Side-chain changes in a nanobody designed against an NTF2 domain

The starting design is a nanobody (VHH) that lays its third complementarity-determining region (CDR3) and part of its framework along the N-terminal helix of the target, a eukaryotic NTF2 domain-containing protein. All structures and binding outcomes here are computed predictions, and none comes from an experiment.

Target: MEEQVEMVGRAFVDHYYHLFDNDRAALSSLYQPTSILTFEGQKIVGVDDISSKLHQLPFDQSKHLISTIDSQPSSSSGGIMVFVSGSLQLPGEEHQLRFSQMFHLIPTPQGSFFVQNDIFRFNYG

Starting design: QVQLVESGGGLVQAGGSLRLSCAASGRYDSLSAMGWFRQAPGKEREFVAVVSGSTSSTDYAHSVKGRFTISRDNAKNTVYLQMNSLKPEDTAVYYCAVLLFSRRAGFALYWGQGTQVTVSS

The two are predicted to dock like this:
Amino acid sequence: MEEQVEMVGRAFVDHYYHLFDNDRAALSSLYQPTSILTFEGQKIVGVDDISSKLHQLPFDQSKHLISTIDSQPSSSSGGIMVFVSGSLQLPGEEHQLRFSQMFHLIPTPQGSFFVQNDIFRFNYG
Amino acid sequence: QVQLVESGGGLVQAGGSLRLSCAASGRYDSLSAMGWFRQAPGKEREFVAVVSGSTSSTDYAHSVKGRFTISRDNAKNTVYLQMNSLKPEDTAVYYCAVLLFSRRAGFALYWGQGTQVTVSS
């Protein structure tokens, strides 16, 4: 339903970055074997490899500060495209790193959503 | 499984107030968001208000800003919608919606059964 797209998108983004910043291991439950993460151009497929990549990122004690969230239905089957812009704050750094991230959320028959596609870029400049 | 129990609907005169509530129960690790949608006769269901489970931030449909207030009681996992200055165009079935996270089931959306709000002129 298109009307819940905004609620789902915002809640997902808030939840995702809360987990990332506070309990990164829990992020693995949001992906499935078909999931693809592209991080700064590096493509990574599947739950274990994606989880491993996210754990290896040098973002310990990071804080994601969300600026904008845009959500759209991706098809009549309940998929949701979510586009995020924001800043990543790291300990000991005064300047924040700007980023953009896209999630494509797919509903499951059990009523949950998983991340089918995930694309992350720092926005330099 | 998660269950939603809604209450607080009814008939009210224009200018009046109602307070809707929705309690979530069942097994989950966290409540990611709770919100309200409504569907008037002959119209599609529309967003009304949402509150985040983690930050308590809120958002509202333009048509209800300043008149409706969403809030939550984290101890009871209950969301409230205080509806003030009600207008006949607020007449609708109001649905509670809850987004939950569990490490086993992931991120899931649940809907309540709906409660009727009727605003007479």
């Amino acid at each position: 339903m298109e009307e819940q797209v905004e609620m789902v998108g915002r809640a997902f983004v808030d939840h995702y970055y809360h987990l990332f910043d506070n309990d990164r291991a829990a992020l693995s439950s949001l992906y499935q074997p078909t999931s693809i993460l592209t991080f700064e151009g590096q493509k990574i497929v599947g739950v274990d490899d994606i989880s491993s990549k996210l754990h290896q990122l040098p973002f310990d004690q990071s804080k994601h500060l969300i600026s904008t969230i845009d959500s759209q239905p991706s098809s009549s089957s309940g998929g949701i495209m979510v586009f995020v812009s924001g800043s990543l704050q790291l300990p000991g750094e005064e300047h924040q790193l700007r980023f953009s991230q896209m999630f494509h959320l797919i509903p499951t028959p059990q009523g949950s959503f998983f991340v089918q596609n995930d694309i992350f870029r720092f926005n330099y400049g | 499984q998660v269950q939603l129990v809604e209450s607080g609907g009814g008939l009210v005169q224009a200018g009046g107030s109602l307070r809707l509530s929705c309690a979530a129960s069942g097994r989950y690790d966290s409540l990611s968001a709770m919100g309200w949608f409504r569907q008037a006769p002959g119209k599609e269901r529309e967003f009304v208000a949402v509150v985040s489970g983690s930050t308590s931030s809120t958002d509202y449909a333009h048509s209800v800003k300043g008149r409706f207030t969403i809030s939550r009681d984290n101890a009871k996992n209950t969301v409230y919608l205080q509806m003030n200055s009600l207008k006949p165009e607020d007449t609708a079935v109001y649905y509670c919606a809850v987004l939950l996270f569990s490490r086993r089931a992931g991120f899931a959306l649940y809907w309540g059964q709906g409660t009727q709000v009727t605003v007479s002129s």

Numbering is sequential along each chain and follows no antibody scheme. Binder Phe37, Val50, Ala97 and Leu99 gather around target Met7, while binder Arg45 forms a salt bridge with target Glu3. Farther along the helix, binder Phe101 and Phe107 cover a largely hydrophobic patch that includes target Phe12, His15, Leu30 and Phe113. Main-chain hydrogen bonds tie binder Phe107 and Leu109 to target Phe113 and Gly111, respectively. This sequence is the first working design, and each variant is made from, and compared with, the working design of the moment. All mutations are in the binder.

(1) With Gly35→Met + Ser57→Asn + Leu109→Gln, computed binding goes down sharply, and the variant is dropped. It has no reliable pose, so only the old contacts offer clues. Gly35 lies just beside target Met7, where a long side chain may not fit, and Leu109 rests against target Gln4, where a polar replacement may pack less well. Ser57 has no regular partner.

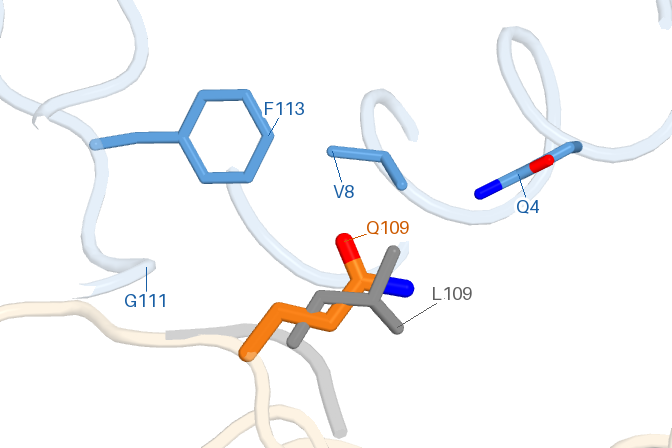
Leu109→Gln is shown with the old side chain in gray, the new one in orange, and target Gln4, Val8, Gly111 and Phe113 in blue. Here and below, any dashes link polar atoms that lie close in one sampled model; only those that persist from model to model count as bonds in the text.

(2) Ser52→Leu + Ser54→His + Gly106→Pro raises predicted affinity and becomes the working design. Both CDR2 serines only graze target Asp14. Leu52 now lies across target Arg10, Ala11 and Asp14, while His54 fits against target Asp14, His15 and His18, hydrogen-bonding to His15 and, through its backbone, to Asp14. Binder Thr55 also gains hydrogen bonds to that aspartate. In CDR3, Pro106 meets target Leu30 and makes a main-chain bond with target Phe113. Fuller coverage of the helix and a stiffer loop may both contribute.

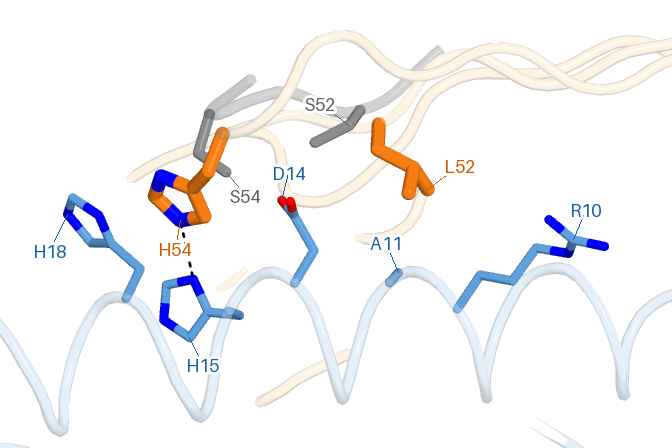
Ser54→His and Ser52→Leu are shown with target Arg10, Ala11, Asp14, His15 and His18.

(3) The variant Met34→Ile + Thr55→Tyr + Ala97→Phe is less likely to bind, by the model, and is not kept. Tyr55 still touches target Asp14 but lacks the hydrogen bonds that threonine makes there. Phe97 contacts target Met7 as alanine does, yet binder Ala33, Phe37 and Val50 all lose that methionine, which suggests that the ring crowds a site already filled. Position 34 contributes little contact in either form.

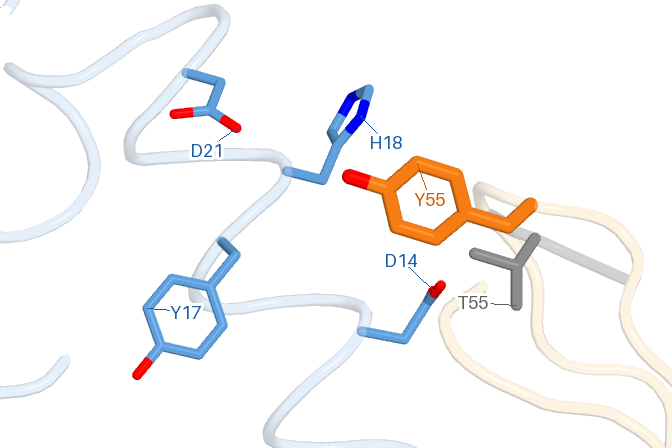
Thr55→Tyr is shown with target Asp14, Tyr17, His18 and Asp21.

(4) Ala33→Ser + His54→Gly + Thr55→Ser is predicted to destabilize the complex strongly, so the working design stands. Gly54 keeps the backbone bond to target Asp14 but has no ring to lay against target His15 and His18. Ser55 retains its hydrogen bonds while losing the packing of threonine, and Ser33 hardly reaches target Met7. Binder Pro106 also leaves target Leu30. Hydrogen bonds to the aspartate seem insufficient without the packing around them.

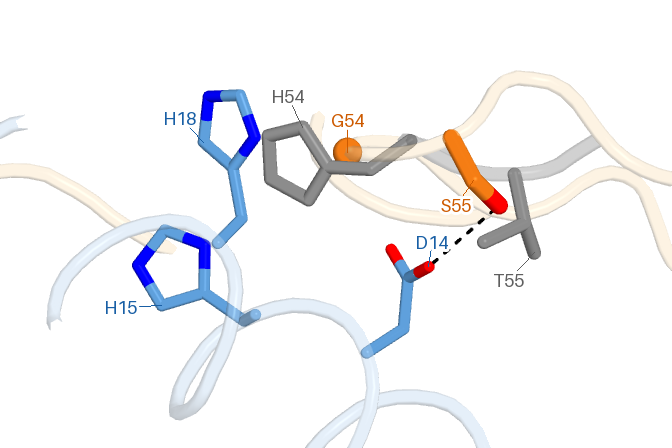
His54→Gly and Thr55→Ser appear with target Asp14, His15 and His18.

(5) With Ser57→Asp + Leu100→Val + Ala108→Thr, computed binding goes up, and all three mutations are carried forward. Their own contacts do not explain the gain: positions 57 and 100 have no lasting partner before or after, and Thr108 sits more loosely on target Ser112 than alanine does. The effect may be indirect, since binder Arg45 recovers its salt bridge with target Glu3, lost in variant 2, and binder Leu109 reaches target Met7.

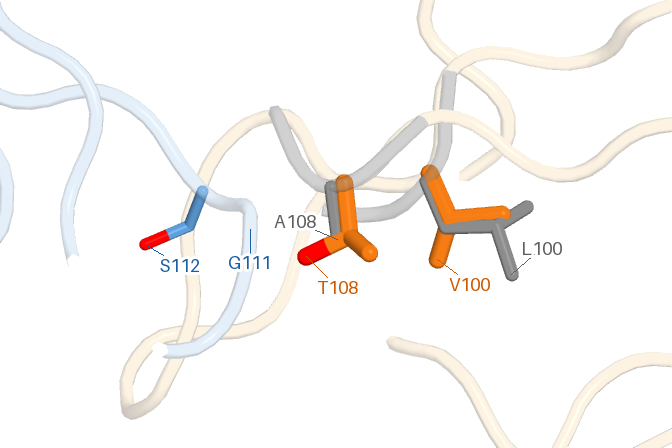
Ala108→Thr and Leu100→Val are shown with target Gly111 and Ser112.

(6) For Asp59→Gly + Leu99→Asp + Phe107→Tyr, predicted affinity falls steeply, and the variant is discarded. Leu99 lies against target Val8, whereas Asp99 puts a carboxylate beside target Ala11, a nonpolar setting where a charge is probably costly. Tyr107 gives up the hold of phenylalanine on target Phe12, His15, Leu30 and Phe113 and only brushes target Gly111 and Ser112, perhaps because the patch cannot accommodate a hydroxyl. Gly59 also loses most of the contact with target Arg10.

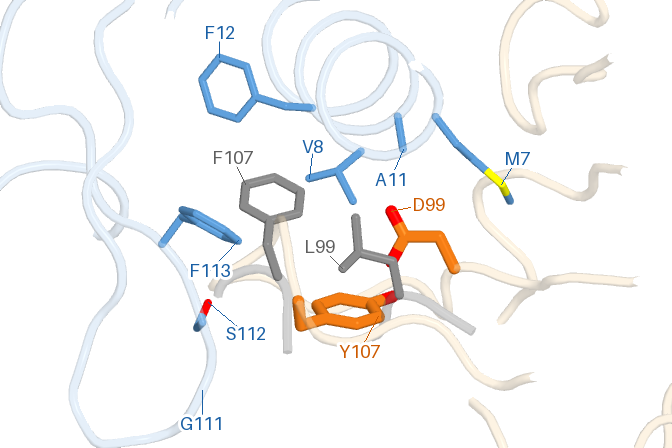
Phe107→Tyr and Leu99→Asp appear with target Val8, Ala11, Phe12, Gly111, Ser112 and Phe113.

(7) Leu52→Lys + Asp57→Trp + Ala105→Tyr + Phe107→Tyr makes the nanobody much less likely to bind, by the model, and is also discarded. No dependable placement emerges. Lys52 would bring a positive charge to where leucine lies on target Arg10, and positions 57 and 105 gain large rings where there is little or no contact. Tyr107 recurs from variant 6, which casts suspicion on it, although neither variant isolates it.

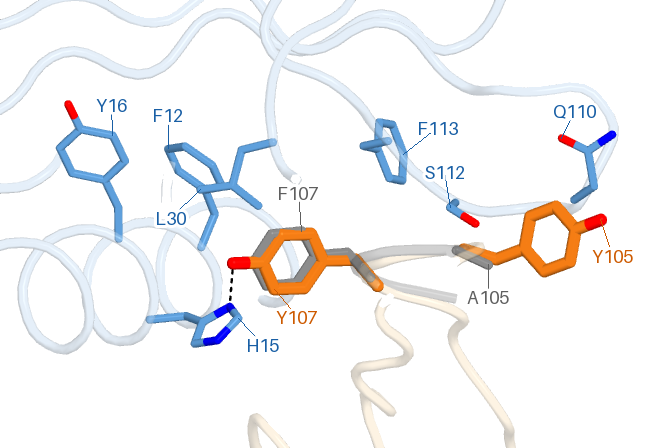
Phe107→Tyr and Ala105→Tyr are shown with target Phe12, His15, Leu30, Gln110, Ser112 and Phe113.

(8) Val50→Phe + Gly53→Lys + Leu99→Val + Arg103→Gln is predicted to stabilize the complex and becomes the working design. Val99, though smaller than leucine, touches target Met7 and Ala11 as well as Val8, so a compact branched side chain appears to suit this face of the helix. Phe50 keeps target Met7 and extends to target Arg10, and Gln103 settles against target Ser29. Lys53 stays at the margin of target Asp14. The gain comes despite the loss of the salt bridge from binder Arg45.

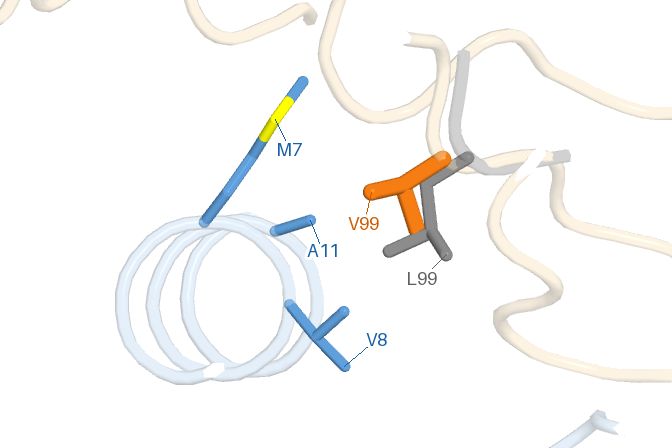
Leu99→Val is shown with target Met7, Val8 and Ala11.

(9) With Ser30→Asn + Met34→Leu + Gly35→Glu, computed binding goes down a long way, and the working design is unchanged. The variant cannot be placed with confidence. The original residues only skim the target, Ser30 at its His15 and the other two at its Met7. As in variant 1, loss of the pose accompanies a large side chain at position 35, which hints that there is little room there.

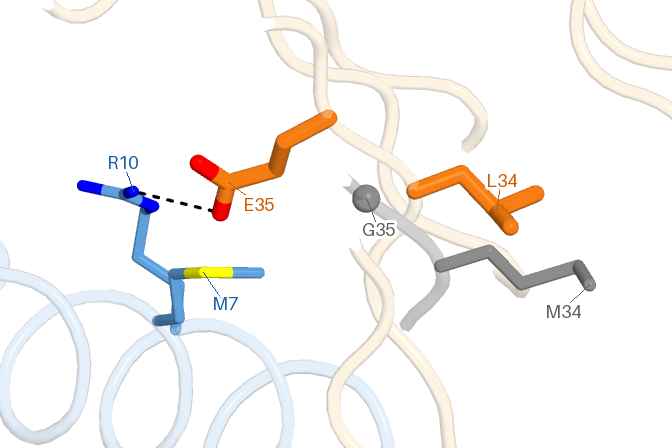
Gly35→Glu and Met34→Leu appear with target Met7 and Arg10.

(10) Phe50→Tyr + Leu52→Tyr + Lys53→Asn brings a large fall in predicted affinity and is set aside. Tyr50 stays on target Met7 and hydrogen-bonds to the backbone of target Glu3, but leaves target Arg10, which pairs with binder Asp59. Tyr52 and Asn53 keep the partners of their predecessors, and binder Gln103 loses target Ser29. These modest shifts do not account for so large a fall, though two adjacent tyrosines may be hard to fit against the helix.

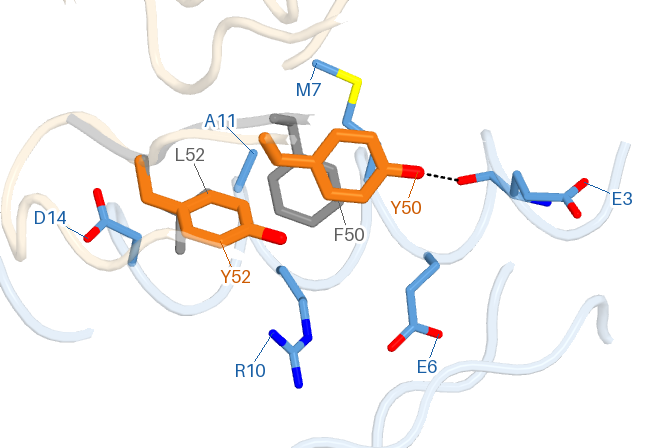
Leu52→Tyr and Phe50→Tyr are shown with target Glu3, Glu6, Met7, Arg10, Ala11 and Asp14.

(11) Phe50→Val + His54→Val + Phe107→Leu is predicted to destabilize the complex greatly and is not adopted. Val50 no longer reaches target Arg10. Val54 still lies against target Asp14 and His18, but its side chain cannot hydrogen-bond to target His15. Leu107 retains target Phe12 and Phe113 and adds Ala11, while losing His15 and Leu30. Both this variant and variant 4 remove binder His54 and a contact with target Leu30, so either loss may matter.

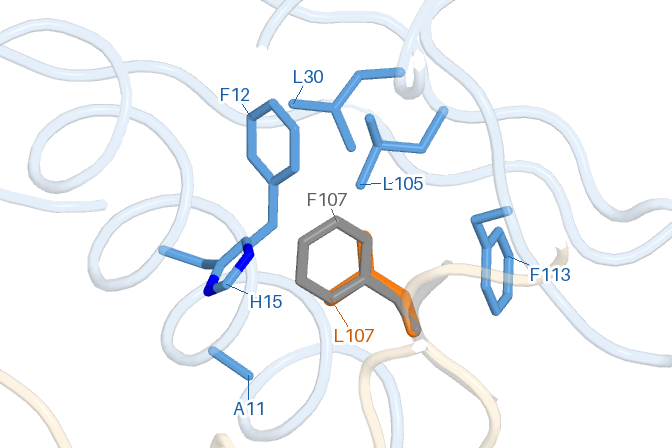
Phe107→Leu is shown with target Ala11, Phe12, His15, Leu30 and Phe113.

(12) With Gln103→Arg + Ala105→Leu + Phe107→Ile, predicted affinity rises, giving a new working design. Ile107 holds target Phe12, Phe113 and, unlike leucine, Leu30, and it takes over from binder Pro106 the main-chain bond to target Phe113. An aromatic ring thus seems unnecessary here, while shape may count. Binder Leu105 spreads over target Gln110 and Ser112, where alanine makes scant contact, and the restored Arg103 only grazes target Ser29. Binder Ser32 and Ala33 also close in on target Ala11.

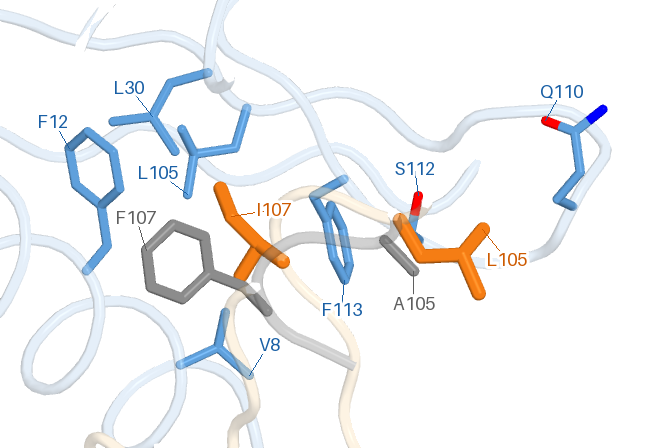
Phe107→Ile and Ala105→Leu appear with target Val8, Phe12, Leu30, Gln110, Ser112 and Phe113.

(13) The variant Ala33→Ser + Lys53→Gly + Ser56→Gly is less likely to bind, by the model, and is dropped. Ser33 keeps target Ala11 but loses target Met7, and binder Ser32 comes away from that alanine. Gly53 preserves a backbone bond to target Asp14 that Lys53 makes in the working design, and position 56 has no steady partner either way. The new glycines may make CDR2 more flexible and so more costly to order on binding.

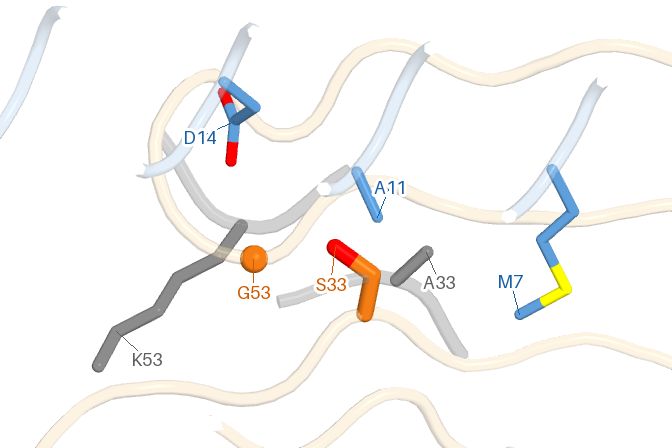
Ala33→Ser and Lys53→Gly are shown with target Met7, Ala11 and Asp14.

(14) Leu31→Gly + Ala33→Ser + Phe50→Val leaves computed binding about level, and the working design is retained. Position 31 is off the interface, Ser33 again loses target Met7, and Val50 keeps that methionine while giving up target Glu6 and Arg10. New contacts, including a hydrogen bond from binder His54 to target His15, may compensate. Since Ser33 and Val50 are tolerated here, the predicted losses in variants 4, 11 and 13 more plausibly stem from the mutations that accompany them.

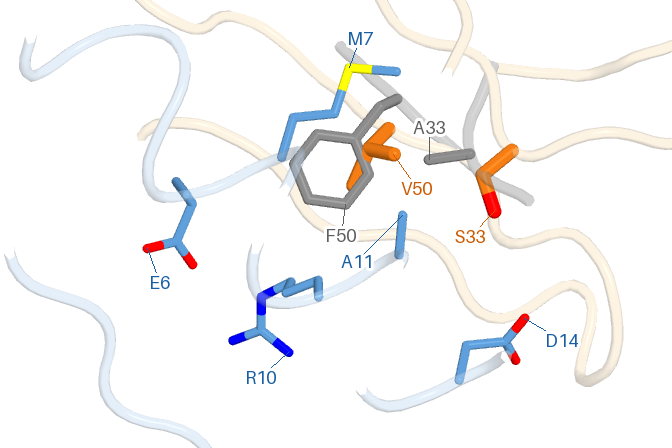
Phe50→Val and Ala33→Ser appear with target Glu6, Met7, Arg10, Ala11 and Asp14.

(15) For Tyr28→Phe + Ser32→Tyr + Leu52→Ile + Asp57→Ser, predicted affinity falls sharply, and the variant is not kept. Tyr32 lies on target His15 and forfeits the hydrogen bond from serine to the backbone of target Ala11. Ile52 shifts from target Arg10 to Ala11, and Ser57 lacks the salt bridge that Asp57 by now forms with that arginine. Binder His54 also detaches from target Asp14, suggesting that CDR2 is displaced. Position 28 remains out of contact.

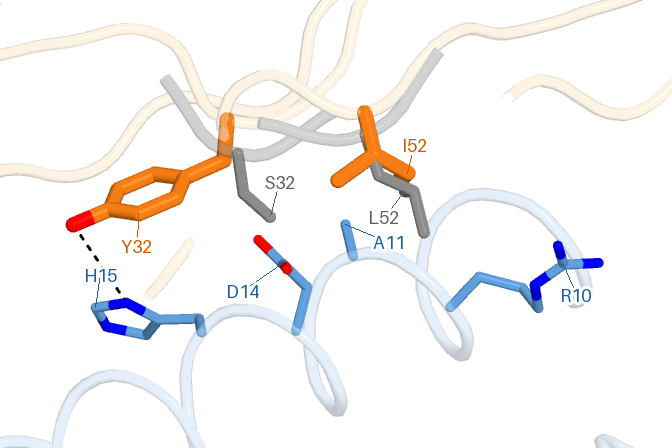
Leu52→Ile and Ser32→Tyr are shown with target Arg10, Ala11, Asp14 and His15.

The best design overall is variant 12, which has a confidently modelled interface and is far more likely to bind, by the model, than the start. It carries Val50→Phe + Ser52→Leu + Gly53→Lys + Ser54→His + Ser57→Asp + Leu99→Val + Leu100→Val + Ala105→Leu + Gly106→Pro + Phe107→Ile + Ala108→Thr.

Final design: QVQLVESGGGLVQAGGSLRLSCAASGRYDSLSAMGWFRQAPGKEREFVAFVLKHTSDTDYAHSVKGRFTISRDNAKNTVYLQMNSLKPEDTAVYYCAVVVFSRRLPITLYWGQGTQVTVSS

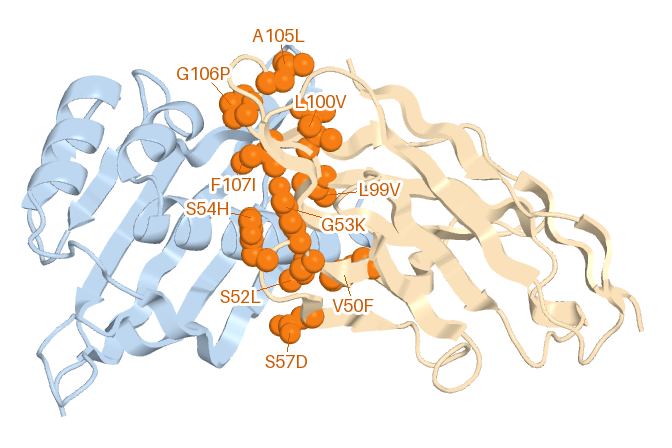
The whole final complex is shown with the target in pale blue, the binder in pale orange, and the side chains that differ from the start as orange spheres.

The predictions favor a binder that covers three neighboring areas of this target, although the preference at any one position is inferred from mutations made in groups. Around target Met7, Val8 and Ala11, they favor close nonpolar packing: binder Phe37, a compact Val99, a small Ala97, phenylalanine or valine at 50, and glycine left at 35. Along target Arg10, Asp14 and His18, they favor packing combined with polar bonds, supplied by binder Leu52, His54, Thr55 and Asp57, with a small Ser32 nearby. On target Phe12, Leu30 and Phe113, they favor a hydrophobic CDR3, with Phe101, Pro106, isoleucine or phenylalanine at 107, and a main-chain bond to the target strand, flanked by binder Leu105 and Leu109. They argue against bulky residues at binder positions 32, 35 and 97, a charge at 99, lysine at 52, tyrosine at 50, 52, 55 or 107, replacement of His54, and added glycines in CDR2.